Researcher: The target is a META domain-containing protein from Flavobacteriaceae.

Target sequence: MKNLSIFLVLMLSLIACTSDDSDSSMITVEDMAQIRATVSSGNWVVSKYIDSGKDETSDYSGYSFSFNTDGSLVASNPTSTIEGTWSVTNDDSSDDDSADNDVDFNIFFQSPELLNEFTDDWDIVSYSSTRIELKDVSGGDGTTDNLVFEKN

Starting minibinder: SYKKKRIEKELDKLADFLKKYKDYFSEIELYSYMLEFYKELKKVISKSEARKILLKEIRKIKEAA

A model of the two together, with the target as the first chain:
């Protein structure tokens, strides 16, 4: 297992050899622990979801989200419980020049399609003890999506 | 273009590796590794296209018995 983890890290390092543009973000590495502590407390609901300019917030009515400290993300409605994953990561390009802070709020759901739409490496616009605002700007076509969770 | 084709090729390699060794990783770990690669993909293609590729590769990993 441990040797396999080292091998995987080496494979990811090879994949990450491509150069990338750092996105401008107000959130820094110092915020990461606070963001993790904030979202992992309590239950959260979707208060806004804009998908390519279309407000789809109401499609998520009835869902409650729990961001567990083990990295699991549990979405529940009255009839089902769906497990995905979340993490807060920094895209460290291994350059020891000025900090290249690209803090991502990562979400993954495999299914159903409704929740799979949240699968992304989100940029963090702002956070507080009760509200996390995320955005995503696709590099390929420039579309912007907005996802806001509020503590219930 | 060249960046997209290279990234897709490396994603296939990662998926094949994770498929072969999936009993050594939790699902959370598998998805985290795949999302790091998804991040690179959407720099060169649309998010919709990148998500389709990501889900296709994850299904390949989970279909292996």
């Amino acid at each position: 297992m441990k040797n396999l983890s080292i091998f995987l890290v080496l494979m990811l390092s090879l994949i990450a050899c491509t150069s990338d543009d750092s996105d401008s973000s107000m959130i820094t590495v110092e915020d990461m622990a606070q963001i993790r502590a904030t979202v992992s407390s309590g239950n959260w609901v979707v208060s806004k979801y804009i998908d390519s300019g279309k407000d789809e917030t109401s499609d998520y009515s009835g869902y409650s989200f729990s961001f567990n400290t083990d990295g699991s993300l549990v979405a529940s409605n009255p009839t089902s419980t769906i497990e995905g994953t979340w993490s807060v990561t920094n895209d460290d390009s291994s350059d020891d020049d000025s900090a290249d802070n690209d803090v991502d709020f990562n979400i993954f759901f495999q299914s159903p399609e409704l929740l799979n739409e949240f699968t992304d490496d989100w940029d963090i616009v702002s956070y507080s003890s009760t509200r996390i605002e995320l955005k995503d700007v696709s590099g390929g076509d420039g579309t912007t999506d907005n996802l806001v969770f509020e503590k219930n | 273009s060249y960046k997209k084709k290279r990234i897709e090729k490396e994603l296939d390699k990662l998926a094949d590796f994770l498929k072969k060794y999936k009993d050594y990783f939790s699902e959370i770990e598998l998805y985290s590794y795949m999302l790091e690669f998804y991040k690179e993909l959407k720099k060169v293609i649309s998010k919709s296209e990148a998500r389709k590729i990501l889900l296709k590769e994850i299904r390949k990993i989970k279909e292996a018995a």

Modeller: Every structure and binding outcome here is predicted from a modelled interface, not measured.

Researcher: The first step is L54H, in the binder's third helix, where Leu54 rests against target Phe108. What happens?

Modeller: The predicted effect is negative, so the starting design remains the parent sequence. The variant has no reliable modelled placement; polar histidine is probably a poorer partner for that hydrophobic ring.

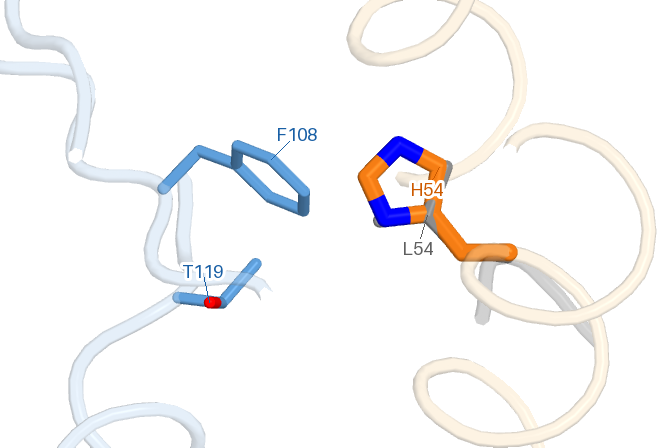
L54H beside target Phe108 and Thr119, with the old side chain gray, the new one orange and target residues blue. In every panel, a dashed line is a polar contact in that particular model; the text follows the consensus of the predictions, so the two can differ.

Researcher: And K47H? Lys47, on the same helix, forms salt bridges with target Asp120, Asp136 and Asp145, and a backbone hydrogen bond with Ser138.

Modeller: Predicted affinity is far lower, and Lys47 stays. No dependable complex emerges. Histidine, shorter and mostly neutral, presumably cannot satisfy that acidic cluster.

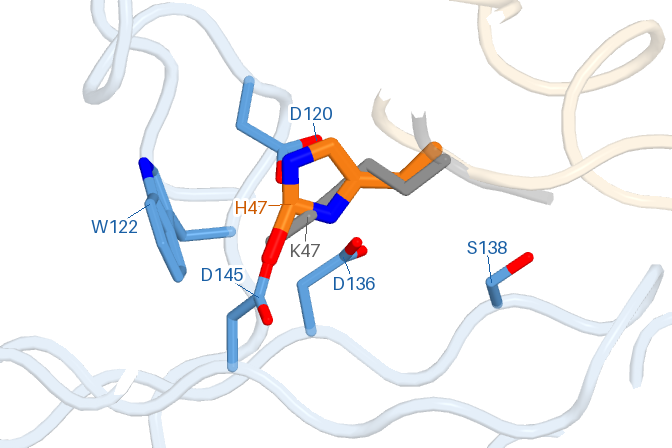
K47H among target Asp120, Trp122, Asp136, Ser138 and Asp145.

Researcher: I58A shortens a third-helix side chain that lies against target Phe108. How does it fare?

Modeller: It is expected to enhance affinity and enters the parent sequence. Ala58 still meets Phe108. Binder Leu35 gains contact with target Asn106 and Asp120, and target Gln110 hydrogen-bonds to the backbone of binder Leu55 instead of to Lys62. Less bulk may let the helices settle closer.

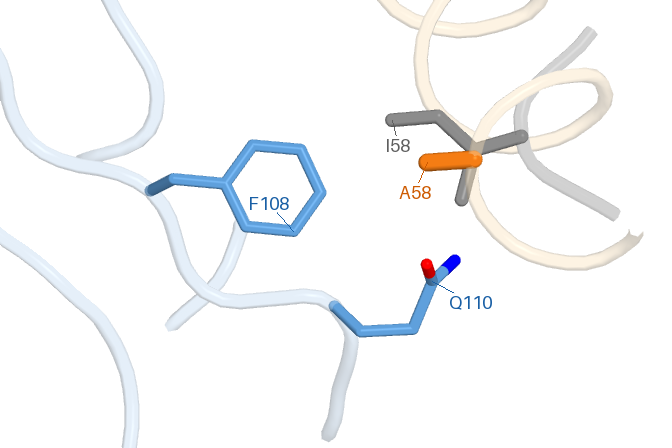
I58A near target Phe108 and Gln110.

Researcher: What about S32N with I45T? Ser32, in the second helix, grazes target Ser87, and Ile45, in the following loop, grazes target Gly140.

Modeller: The pair is predicted to be severely damaging and is dropped. The binder cannot be placed with confidence, and such faint original contacts neither explain the loss nor single out either change.

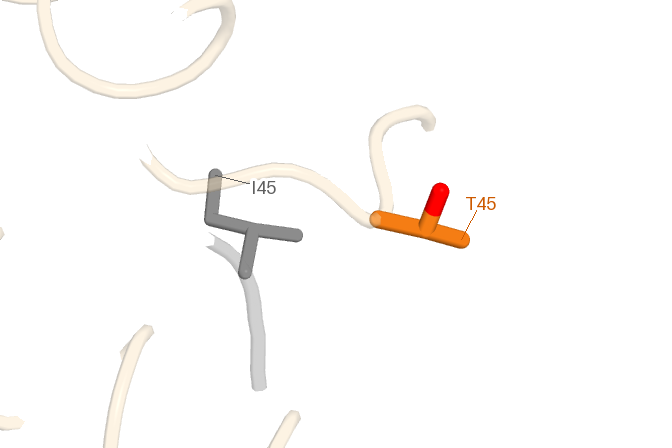
I45T, with the variant laid onto the parent's pose and no target residue close enough to draw.

Researcher: Y31H changes a second-helix ring that sits against target Thr85 and Phe108. What is predicted?

Modeller: A gain, so His31 is carried forward. It keeps both contacts and adds a hydrogen bond to Thr85, although binder Tyr38 loses its bond to target Asp120. The smaller ring seems to put a polar group where the threonine can use it.

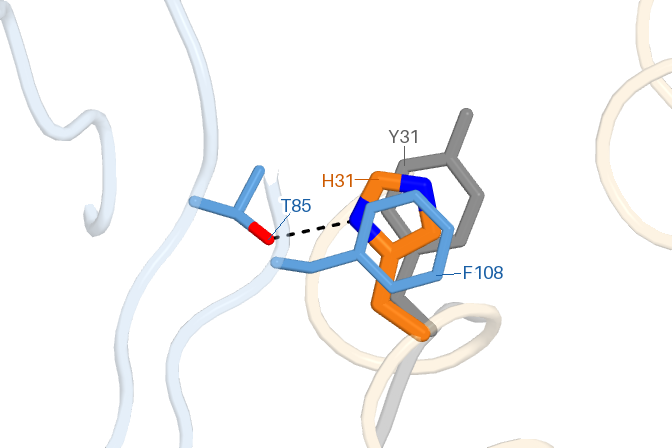
Y31H against target Thr85 and Phe108.

Researcher: In the first helix, Phe17 touches target Phe7, Leu8 and Met11. What does F17I do?

Modeller: Predicted affinity is about the same, and Phe17 stays. Ile17 contacts target Leu10 instead, and binder Tyr38 regains its bond to target Asp120. This greasy target helix may accept different hydrophobic shapes.

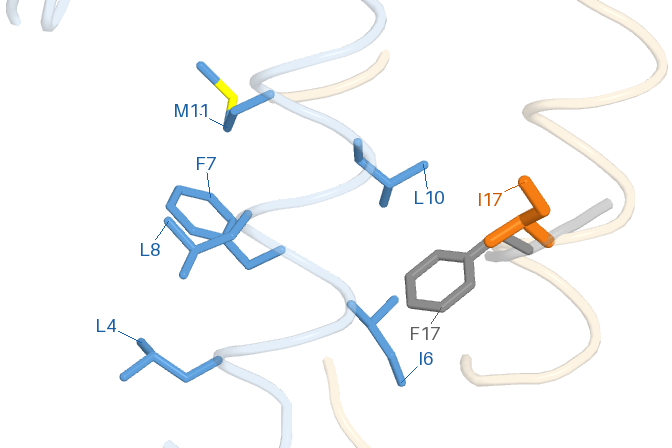
F17I alongside target Leu4, Ile6, Phe7, Leu8, Leu10 and Met11.

Researcher: F37L and K39Y come together in the second helix. Phe37 leans on target Ile15, while Lys39 forms salt bridges with target Asp91 and Asp104 and touches Asp121. The result?

Modeller: A predicted loss, so neither is kept. Leu37 only brushes target Leu12 and Ile15. Tyr39 still touches Asp121 and hydrogen-bonds to target Asp20, but the salt bridges vanish. Losing the charge is a plausible cause, though this step does not isolate it.

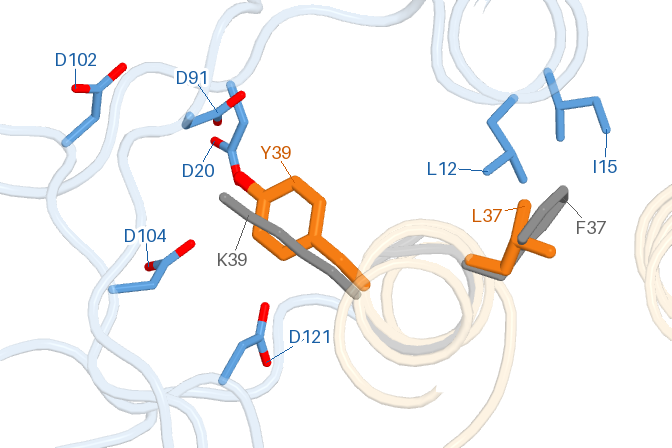
F37L and K39Y with target residues including Leu12, Ile15, Asp20, Asp91, Asp104 and Asp121.

Researcher: What about F37M alone, at that same contact with target Ile15?

Modeller: It is predicted to be tolerated, without a gain, and the parent sequence stands. Met37 also lies against Ile15, suggesting that an aromatic ring is unnecessary here.

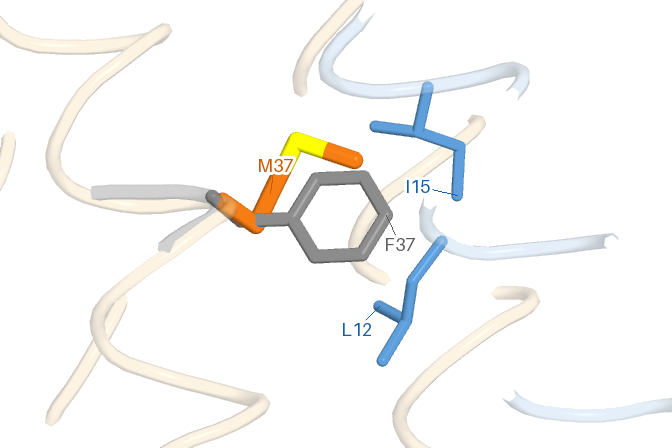
F37M near target Leu12 and Ile15.

Researcher: How do I28V and R59Q fare? Ile28, in the second helix, contacts target Gly71 and Thr85; Arg59, in the third, contacts target Gln110.

Modeller: Predicted affinity is higher, and both join the parent sequence. Val28 keeps the same partners, Gln59 only skims Gln110, and binder Tyr38 again hydrogen-bonds to target Asp120. Valine may fit that surface more easily, but either change could be responsible.

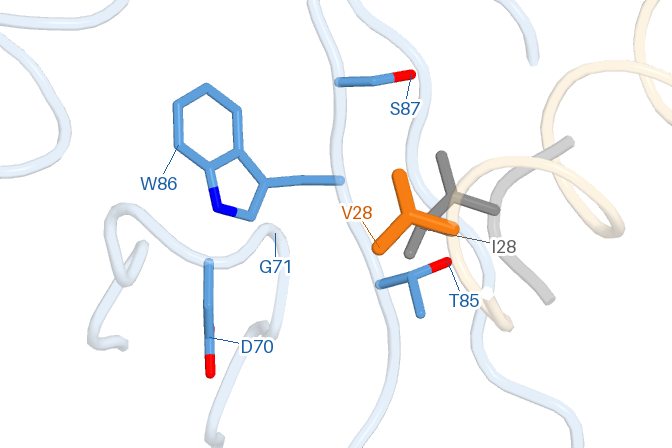
I28V with target Asp70, Gly71, Thr85, Trp86 and Ser87.

Researcher: S48K puts a charge on the third helix, where Ser48 has no stable target contact. What follows?

Modeller: The predicted effect is neutral, so Ser48 remains. Lys48 just reaches target Asp51, probably too loosely to matter.

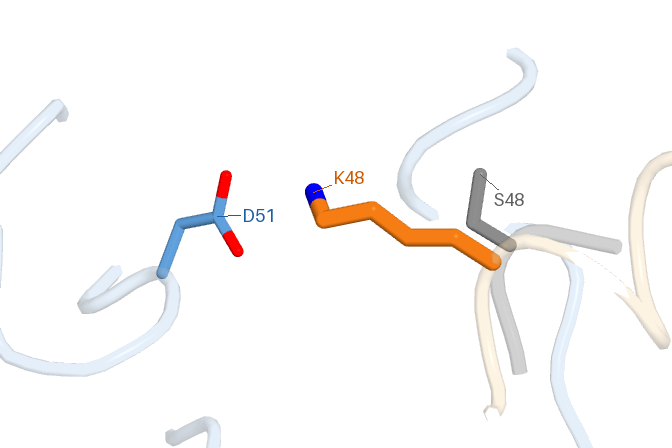
S48K near target Asp51.

Researcher: And A15V with L54I? Ala15, in the first helix, has no regular target partner, while Leu54 contacts target Phe108.

Modeller: Together they are predicted to be advantageous, and both are kept. Val15 makes no lasting contact, and Ile54 lightly touches target Phe108 and Thr119. Binder Phe17 and Leu18 gain packing with target Leu8, and binder Tyr24 with target Leu4, while binder Lys47 loses its bridge to target Asp120. The first helix may sit better, though the credit cannot be divided. Unlike histidine, isoleucine also keeps position 54 hydrophobic.

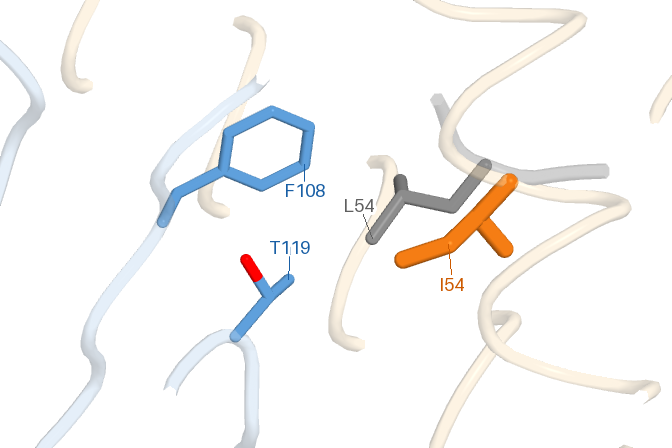
L54I beside target Phe108 and Thr119.

Researcher: The next step pairs H31W with Q59T. His31 hydrogen-bonds to target Thr85 and rests against it and Phe108; Gln59 skims target Gln110. How does it compare?

Modeller: It is expected to reduce affinity and is discarded. Trp31 keeps the packing but loses the hydrogen bond, while Thr59 gains one to Gln110. Other polar contacts form, but binder Glu27 and Met34 lose contact with target Thr85 and Phe108 respectively, and binder Glu36 nears the like-charged target Asp104. The bulky ring may displace the second helix, although Thr59 could contribute.

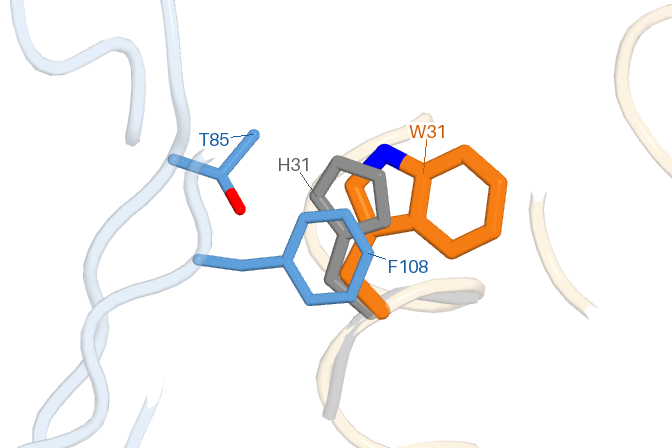
H31W against target Thr85 and Phe108.

Researcher: What if S48K comes with E8L, in the first helix? Neither original residue consistently meets the target.

Modeller: Predicted affinity hardly moves, and neither is adopted. Leu8 finds no partner, while Lys48 forms a salt bridge with target Asp51. A peripheral bridge may barely repay the cost of displacing water.

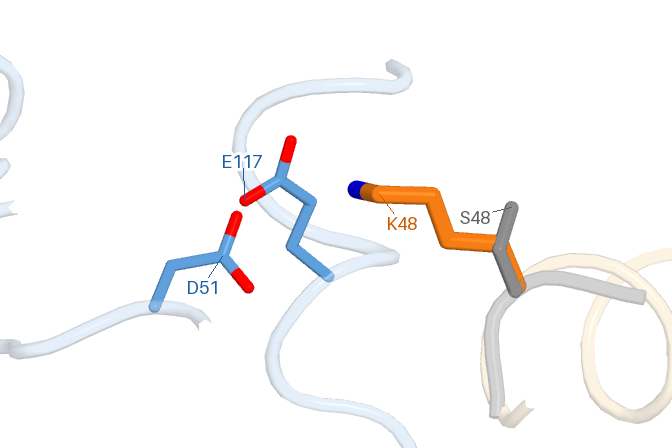
S48K with target Asp51 and Glu117.

Researcher: And K3L with E40K? Lys3, in the first helix, has no lasting contact; Glu40, in the second, brushes target Ile15 and Thr18.

Modeller: The pair is predicted to be tolerated, leaving the parent sequence as it is. Neither new residue holds a contact. Binder Leu14 loses target Leu8 and Met11, and binder Phe17 loses target Leu4, so those particular contacts appear dispensable.

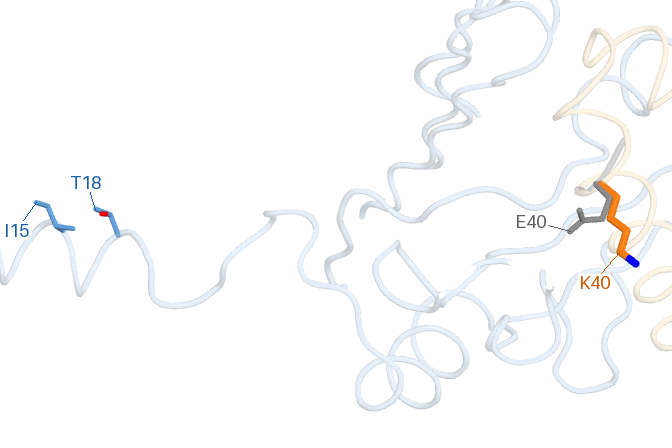
E40K near target Ile15 and Thr18.

Researcher: What about E40K with S48K, replacing that lightly touching glutamate and the unengaged serine?

Modeller: No real difference is predicted, so neither is retained. Lys40 disengages, Lys48 bridges to target Asp51, and binder Lys39 adds a bridge to target Asp121. The same first-helix contacts disappear. These shifts may cancel, or each may matter little.

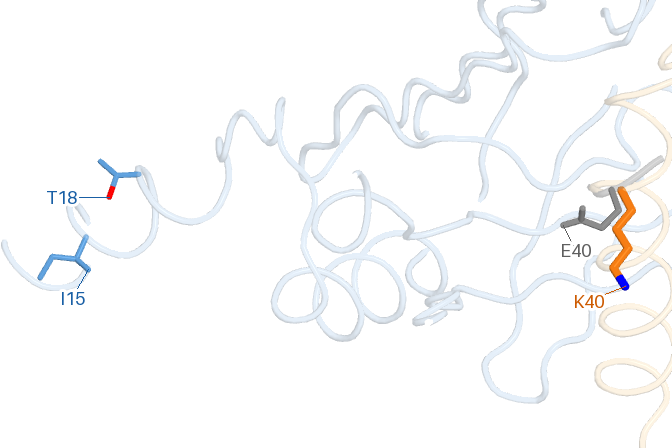
E40K, from the variant also carrying S48K, beside target Ile15 and Thr18.

Researcher: E29T and F37K both fall in the second helix. Glu29 has no steady partner, while Phe37 now contacts target Leu12 and Ile15. What happens?

Modeller: Predicted affinity is essentially unchanged, and the parent sequence is kept. Neither new residue engages the target steadily, and those first-helix contacts go again. Binder Lys39 bridges to target Asp121, and binder Ile54 settles against target Phe108. Position 37 seems permissive, which points toward K39Y in the earlier loss with F37L.

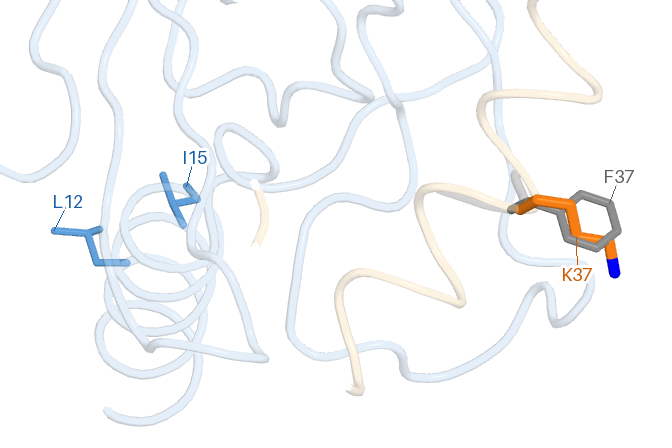
F37K near target Leu12 and Ile15.

Researcher: Which design is best overall?

Modeller: The one carrying A15V, I28V, Y31H, L54I, I58A and R59Q, with a confidently modelled interface and far higher predicted affinity than the start.

Its sequence: SYKKKRIEKELDKLVDFLKKYKDYFSEVELHSYMLEFYKELKKVISKSEARKIILKEAQKIKEAA

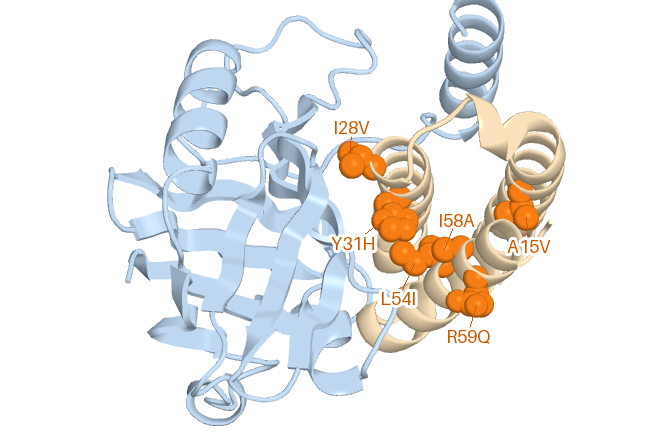
The final complex, with the target pale blue, the binder pale orange and side chains differing from the start as orange spheres.

Researcher: So what does this target want from a binder?

Modeller: The predictions favor long, positive side chains facing its aspartates: binder Lys47 at Asp136 and Asp145, and probably Lys39 at Asp91 and Asp104. Binder Lys42 and Arg51 bridge to target Asp120, though neither is varied.

Around target Phe108 and Thr85, they favor compact residues on the binder: alanine at 58, hydrogen-bonding histidine at 31, an aliphatic side chain at 54 and possibly valine at 28. Hydrophobic binder residues, including Phe17, Leu18 and Tyr33, cover the target's N-terminal helix, with latitude at positions 17 and 37.

They disfavor histidine at 47 or 54, and the pairs S32N with I45T, F37L with K39Y, and H31W with Q59T. Extra lysines at 40 or 48 bring no predicted gain, so positive charge is best placed where the target's aspartates cluster.